# Shaping a minibinder against Cpp29

The target is the bacterial protein Cpp29: MAYPLLGTKIVLDEEKILREGKYNLEDMYKAIDEIAQDCKLIKKDKYTYHCMGDKNDLARLGNFVYGNLMEIAWFTKNIKEWIWISEKEGNEELIGDEMGVW

The starting minibinder is: MLYAFKERITKRELFELLEKLKREFGYEEVYERVESFLREQIKEASEEEEFNVTVFVTRDGIIIFVKSKKRGIELSAIISYYNGVLDLEKKILN

Here is the predicted structure of the unmutated complex.
Amino acid sequence: MAYPLLGTKIVLDEEKILREGKYNLEDMYKAIDEIAQDCKLIKKDKYTYHCMGDKNDLARLGNFVYGNLMEIAWFTKNIKEWIWISEKEGNEELIGDEMGVW
Amino acid sequence: MLYAFKERITKRELFELLEKLKREFGYEEVYERVESFLREQIKEASEEEEFNVTVFVTRDGIIIFVKSKKRGIELSAIISYYNGVLDLEKKILN
């Protein structure tokens, strides 16, 4: 393995989404999966995406997290847990900064 | 996330942004190489020509994208802190 693991964990506020009924929960996760695929991330489980393990990992993860999801209002208003996964630097919770305003 | 920027800005504003990033996040020598690369690739553009600029500063590194549909290009500069890798690329868009 040439590069340390980079990835992200995404858990939507599922109880809120189902209670409010504004969006279809399964469709929201499917949309996230499609964006992840477009950014060339590998889905590891329902909530977790890993980079492929090459020199482009940071660019791909950065584009997925900051270039796409951070700008999507239905995502940022309904996120419950959002972790930047980094084997080298340690995991970091992404919630707490201004979201959906960009 | 330490910093995120995604806006349509002029060529002049892009290089002003790079100076701010250099002052705030360090890696001065690398930024000089990034600046030289970007200036060469868009040297024919006027200072008022606009580009879609994306910047992410993370604990794992710095990512800069400069995109122009008009010119059909995307420029990237990626600084990975893990091994000090600087990746400078030009991609031709359809």

All structures and binding outcomes here are computed, not measured.

## The N-terminus, first strand and loops

Binder Met1 touches target Tyr66 and Glu92, binder Asp60 hydrogen-bonds to target Trp84 and Ser86, and binder Tyr82 rests against target Pro4 and Lys88. Do M1Y, D60S and Y82R together reduce predicted affinity?

Yes, sharply, so the starting design stays. The mutant has no reliable placement on the target. Lost hydrogen bonds may contribute, but the three mutations cannot be separated.

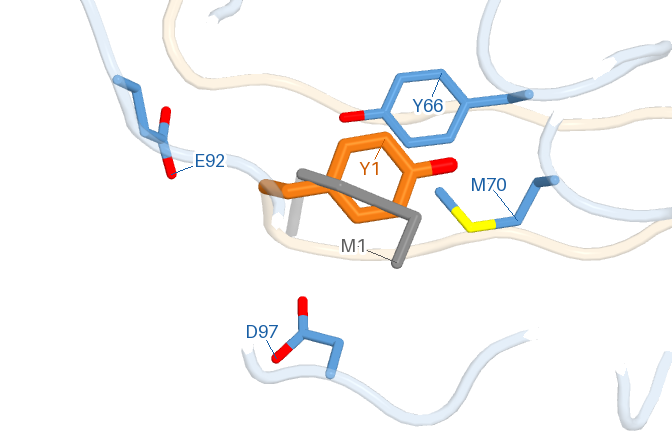
M1Y laid onto the earlier pose, with the old side chain gray, the new one orange, and target Tyr66, Met70, Glu92 and Asp97 blue. Throughout, dashed lines are the polar contacts of just the one model drawn; the discussion ignores those that don't recur across predictions.

Binder Met1 lies against target Tyr66, binder Lys6 forms a salt bridge with target Glu71, and the binder's own Glu89 has no lasting contact. What would you predict for complex formation with M1F, K6T and E89M?

It is predicted to be disfavoured, and the mutant is dropped. Its pose is uncertain, though uncharged threonine cannot preserve the salt bridge.

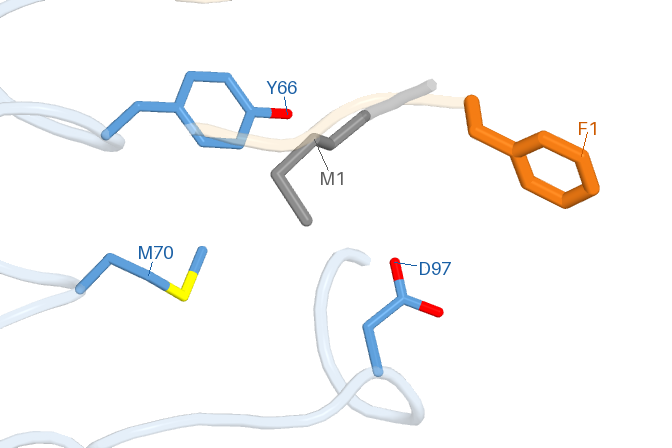
M1F laid onto the earlier pose, with target Tyr66, Met70 and Asp97.

Consider again binder Met1, beside target Tyr66, and binder Asp60, bonded to target Trp84 and Ser86. Is modelled binding enhanced by M1Q with D60Y?

No, it is greatly diminished, and we keep the starting design. No dependable pose emerges; perhaps tyrosine is too bulky to replace a short hydrogen-bond acceptor.

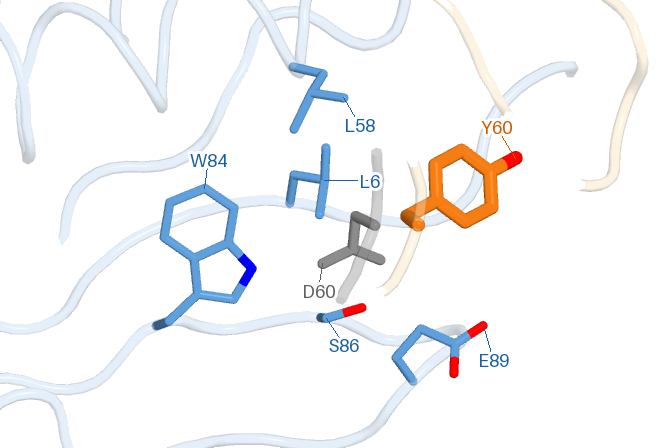
D60Y laid onto the earlier pose, with target Leu6, Leu58, Trp84, Ser86 and Glu89.

Binder Ala4 touches target Trp102, while binder Phe5 has no consistent partner. Do A4Q and F5V reduce predicted affinity?

No, they leave it about as is, and neither is kept. The binder shifts: its Gln4 grazes target Glu98, its Val85 meets target Lys55, and its Lys6 loses packing against target Glu71. These changes may cancel.

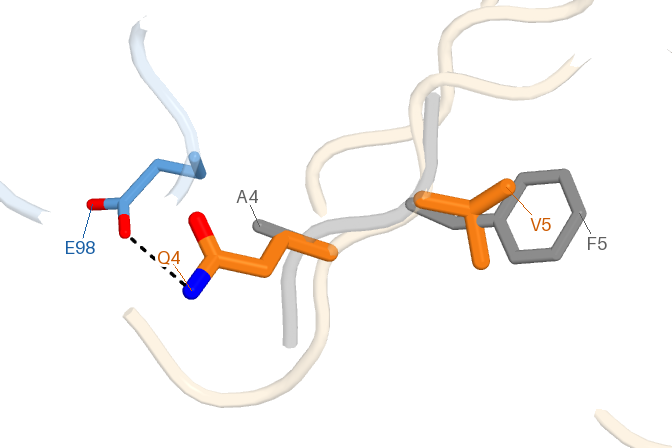
A4Q and F5V with target Glu98, the old binder laid onto the new pose.

## The sheet and its connecting loops

On the binder's second strand, Phe56 touches target Gly62 and Tyr66, and Thr58 touches target Trp84. On its fifth, Asp87 just reaches target Lys55 and Asn56. How should F56W, T58I and D87N affect complex formation?

It is predicted to be strongly favoured, making this the best design so far. In a shifted pose, binder Trp56 lies against target Tyr66 and Trp102, and binder Ile58 against target Tyr66 and Trp84. Binder Asn87 hydrogen-bonds to target Asn56 and touches target Ala59. Binder Ile63 also trades target Leu58 for Tyr66, and binder Phe65 gains target Asn63. More nonpolar surface plausibly suits this aromatic patch, though no single mutation can take the credit.

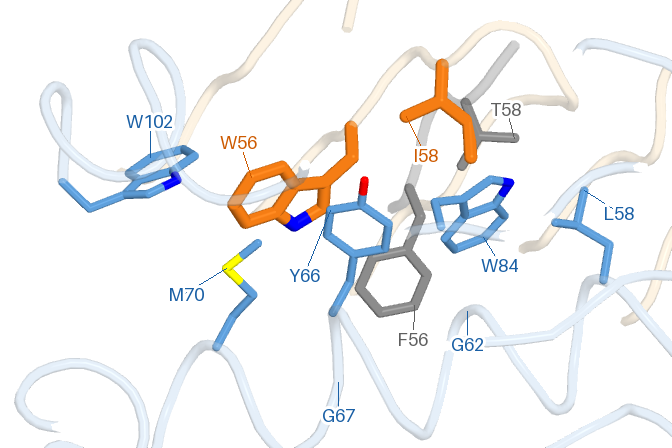
F56W and T58I with target Gly62, Tyr66, Trp84 and Trp102.

Asn83, in a binder loop, only brushes target Tyr3 and Lys55. Is binding enhanced by adding N83S?

Yes, it is predicted to be enhanced, and N83S is carried forward. Binder Ser83 nestles against target Lys55 and hydrogen-bonds to its backbone, although binder Tyr82 loses a bond to the backbone of target Ala2. The shorter side chain probably puts its polar group at a better distance.

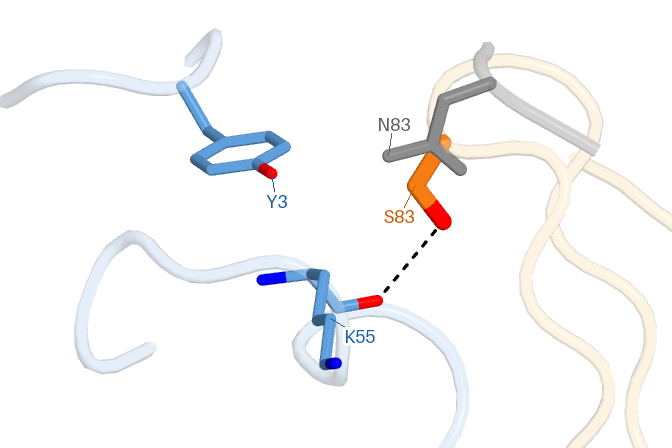
N83S with target Tyr3 and Lys55.

On the binder's fourth strand, Ile78 covers Leu58 and Ala59 of a target helix, and Ile79 skims that same leucine. Do I78T and I79A reduce predicted affinity?

Yes, greatly, so both isoleucines stay. The replacements keep the same partners, but binder Phe65 loses target Asn63 and binder Tyr82 loses target Tyr3. Smaller side chains, one of them polar, may bury this nonpolar patch less well or support the binder's fold poorly.

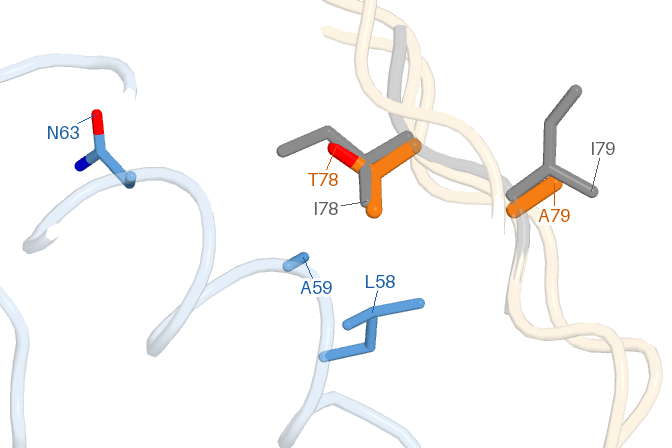
I78T and I79A with target Leu58, Ala59 and Asn63.

Binder Asn52, on the second strand, makes no persistent contact. What do you expect N52F to do to complex formation?

It is predicted to leave it essentially unaffected, and is not kept. The ring only grazes target Glu71, probably burying too little surface to matter.

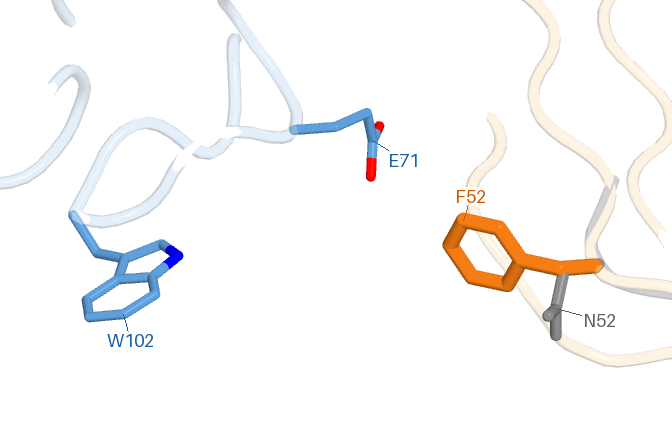
N52F with target Glu71 and Trp102.

Binder Phe65 lies along target Asn63, Tyr66 and Gly67, and binder Ile78 along target Leu58 and Ala59. Binder Lys91 has no regular partner. Is modelled binding enhanced by F65N, I78L and K91L?

No, it is severely diminished, and all three are discarded. The mutant cannot be placed with confidence. Removing a broad ring from the target helix is a plausible cause, but the altered branching at binder position 78 could matter too.

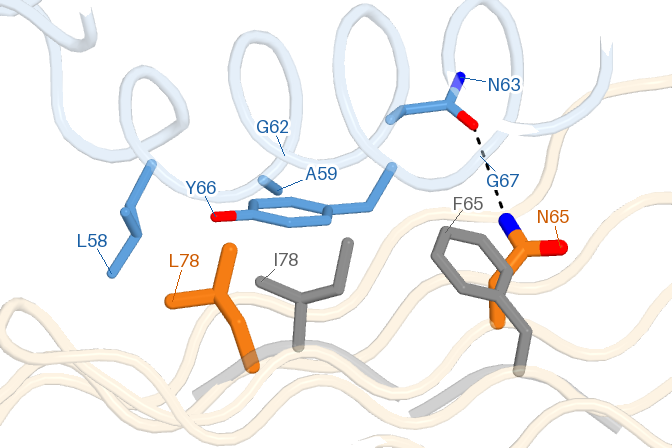
I78L and F65N with target Leu58, Ala59, Asn63, Tyr66 and Gly67.

Ile63, on the binder's third strand, presses against target Tyr66. Does I63R reduce predicted affinity?

Yes, by a wide margin, so isoleucine stays. There is no trustworthy pose to inspect, but this mutation stands alone. A long, charged side chain probably fits badly among nonpolar neighbours, where it must shed water with little compensation.

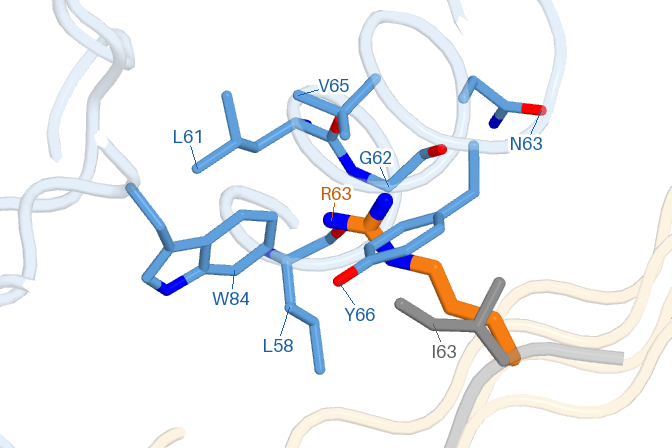
I63R laid onto the earlier pose, with target Leu58, Gly62, Tyr66 and Trp84.

Binder Arg59 forms a salt bridge with target Glu92 and hydrogen-bonds to the backbone of target Glu89 and Gly90. Binder Tyr82 touches target Tyr3, Pro4 and Lys88. What is your prediction for complex formation with R59Y and Y82S?

It is computed to be strongly disfavoured, and the pair is dropped. Binder Tyr59 merely leans on target Glu89, while binder Ser82 scarcely reaches target Lys88. One loop loses its polar bonds and the other its ring packing, and either loss could explain the result.

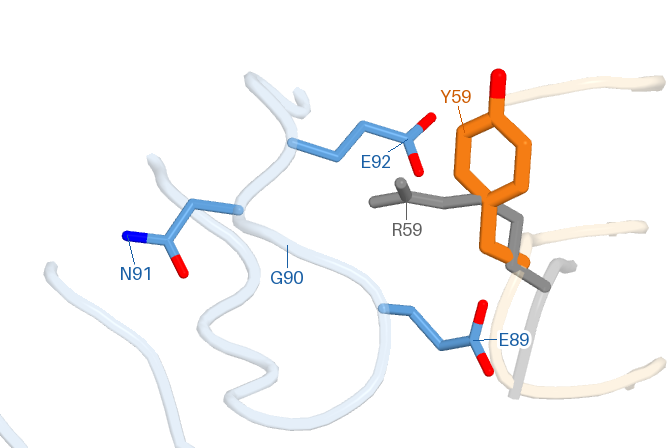
R59Y with target Glu89, Gly90, Asn91 and Glu92.

Binder Asp60 bonds to target Trp84 and Ser86 while sitting near the like charge of target Glu89. Binder Ile63 touches target Tyr66. Is binding enhanced by D60A with I63L?

No, it is predicted to be diminished, and neither is kept. Binder Ala60 meets target Leu58, binder Leu63 meets target Gly62 and Tyr66, and binder Arg59 gains a salt bridge with target Glu89. However, the aspartate's hydrogen bonds disappear, and binder Phe65 and Tyr82 lose some packing. Those losses may outweigh the relief of repulsion.

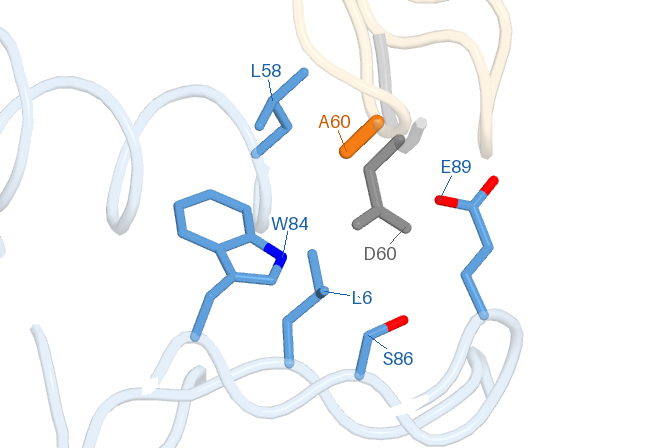
D60A with target Leu6, Leu58, Trp84, Ser86 and Glu89.

Return to binder Asn52, which lacks a stable partner. Does N52S reduce predicted affinity?

No, it leaves it much as it is, and asparagine stays. Serine finds no partner either. With both a large and a small replacement tolerated, this position seems to contribute little.

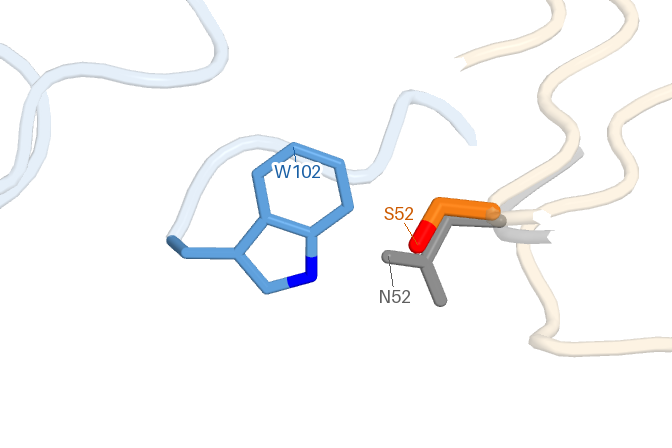
N52S with target Trp102.

## The N-terminus and the face of the sheet

Binder Met1 now touches target Asp97 and bonds through its backbone to target Glu92. Binder Lys6 pairs with target Glu71 and rests on target Trp102. How would M1L and K6R change complex formation?

They are predicted to leave it about the same, and are not carried forward. Binder Leu1 keeps the backbone bond and touches target Met99, while binder Arg6 retains both of lysine's partners. Either long, positive side chain appears to serve.

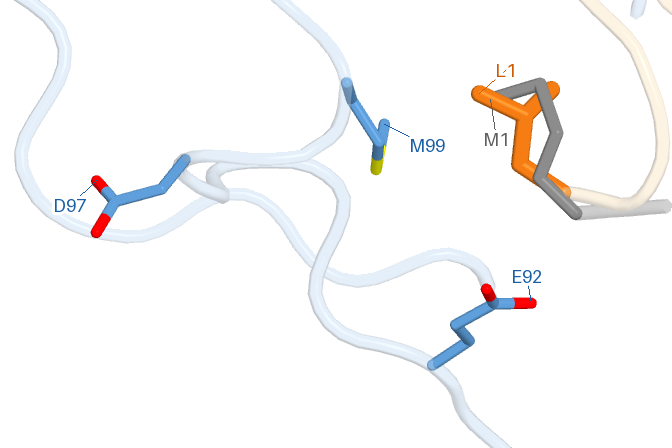
M1L with target Glu92, Asp97 and Met99.

Binder Met1 thus still contacts target Glu92 and Asp97, and binder Ile79 lightly touches target Leu58. Is binding enhanced by M1S with I79Y?

Yes, it is predicted to be enhanced, and this mutant becomes the best design so far. Yet binder Ser1 only brushes target Glu92, and binder Tyr79 hardly reaches target Leu58. The contacts neither explain the gain nor show which mutation supplies it.

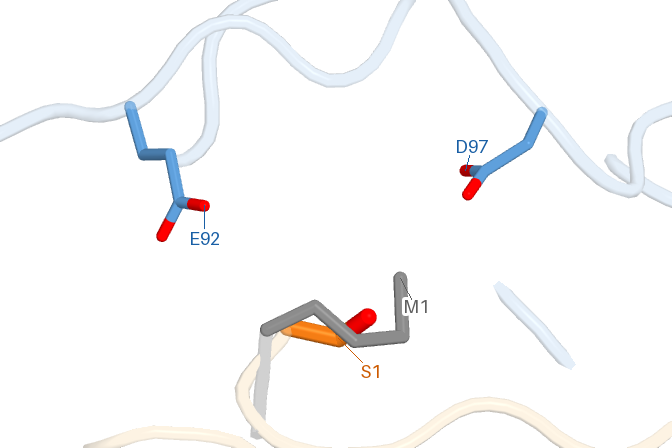
M1S with target Glu92 and Asp97.

Binder Trp56 rests on target Tyr66, and binder Ser80 on target Leu58. Leu38, in the binder's second helix, has no lasting target contact. Do L38I, W56Y and S80D reduce predicted affinity?

No, they leave it roughly unchanged, and the best design so far stands. Binder Tyr56 keeps target Tyr66 and hydrogen-bonds to the backbone of target Glu98, while binder Asp80 still touches target Leu58. Binder Asn87 loses its bond to target Asn56, so one hydrogen bond may offset the other.

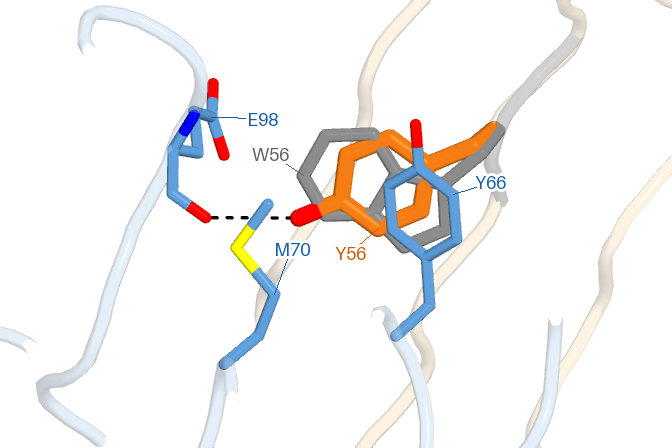
W56Y with target Tyr66, Met70 and Glu98.

Binder Ser80, on the fourth strand, contacts only target Leu58. What would you predict for complex formation with S80W?

It is predicted to be disfavoured, so serine stays. Tryptophan reaches target Tyr3, Pro4, Leu6, Asp57 and Leu58, but the pose shifts. Although binder Leu2 gains target Glu98 and Met99, binder Lys6 loses its salt bridge, binder Ile63 leaves target Tyr66, and binder Phe65 leaves target Asn63. The large ring seems to gain local contacts by levering the sheet out of position.

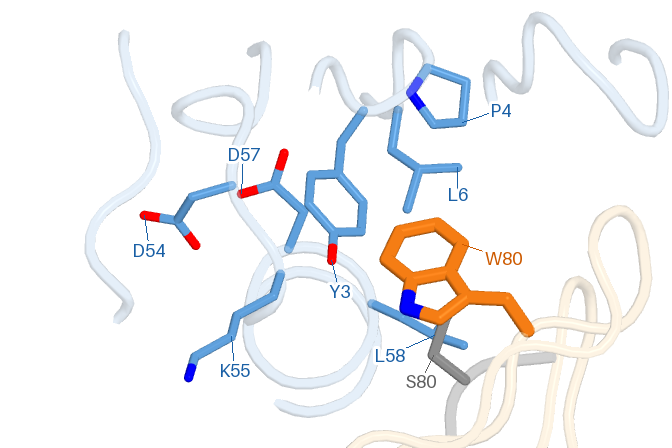
S80W with target Tyr3, Pro4, Leu6, Asp57 and Leu58.

## The whole interface

The best design overall carries M1S, F56W, T58I, I79Y, N83S and D87N. It is predicted to bind far better than the start, with a confidently modelled interface.

Its sequence is: SLYAFKERITKRELFELLEKLKREFGYEEVYERVESFLREQIKEASEEEEFNVTVWVIRDGIIIFVKSKKRGIELSAIYSYYSGVLNLEKKILN

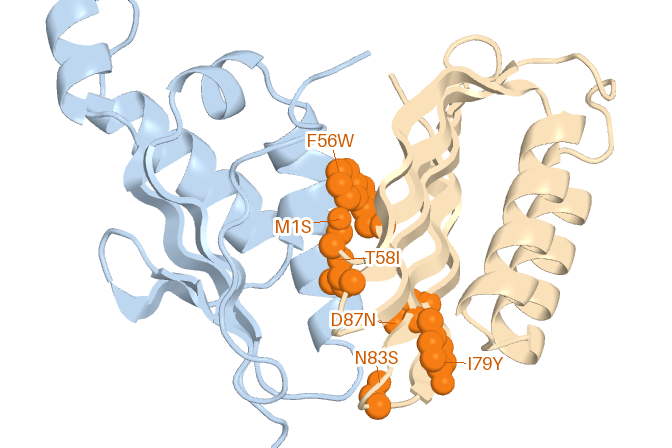
The final complex, with the target pale blue, the binder pale orange, and side chains that differ from the start as orange spheres.

So what does Cpp29 want from a binder? The predictions favour a nonpolar sheet face against the target's helical residues from Leu58 to Gly67 and its nearby Trp84. On the binder, that means an aromatic ring at 56 (tryptophan, or apparently tyrosine), isoleucines at 58, 63 and 78, and phenylalanine at 65.

Around that face, they favour well-placed polar groups. Positive side chains at binder positions 6 and 59 pair with target Glu71 and Glu92. Binder Asp60 bonds to target Trp84 and Ser86, binder Ser83 to the backbone of target Lys55, and binder Asn87 to target Asn56. A ring at binder position 82 covers target Tyr3 and Pro4.

They disfavour arginine at binder position 63 and the bulk of tryptophan at 80. Those two lessons and the preference for serine at 83 rest on single mutations. More tentatively, since the mutations come in groups, they disfavour stripping the binder of its rings at 65 and 82, its isoleucine at 78 or its charged groups at 6, 59 and 60.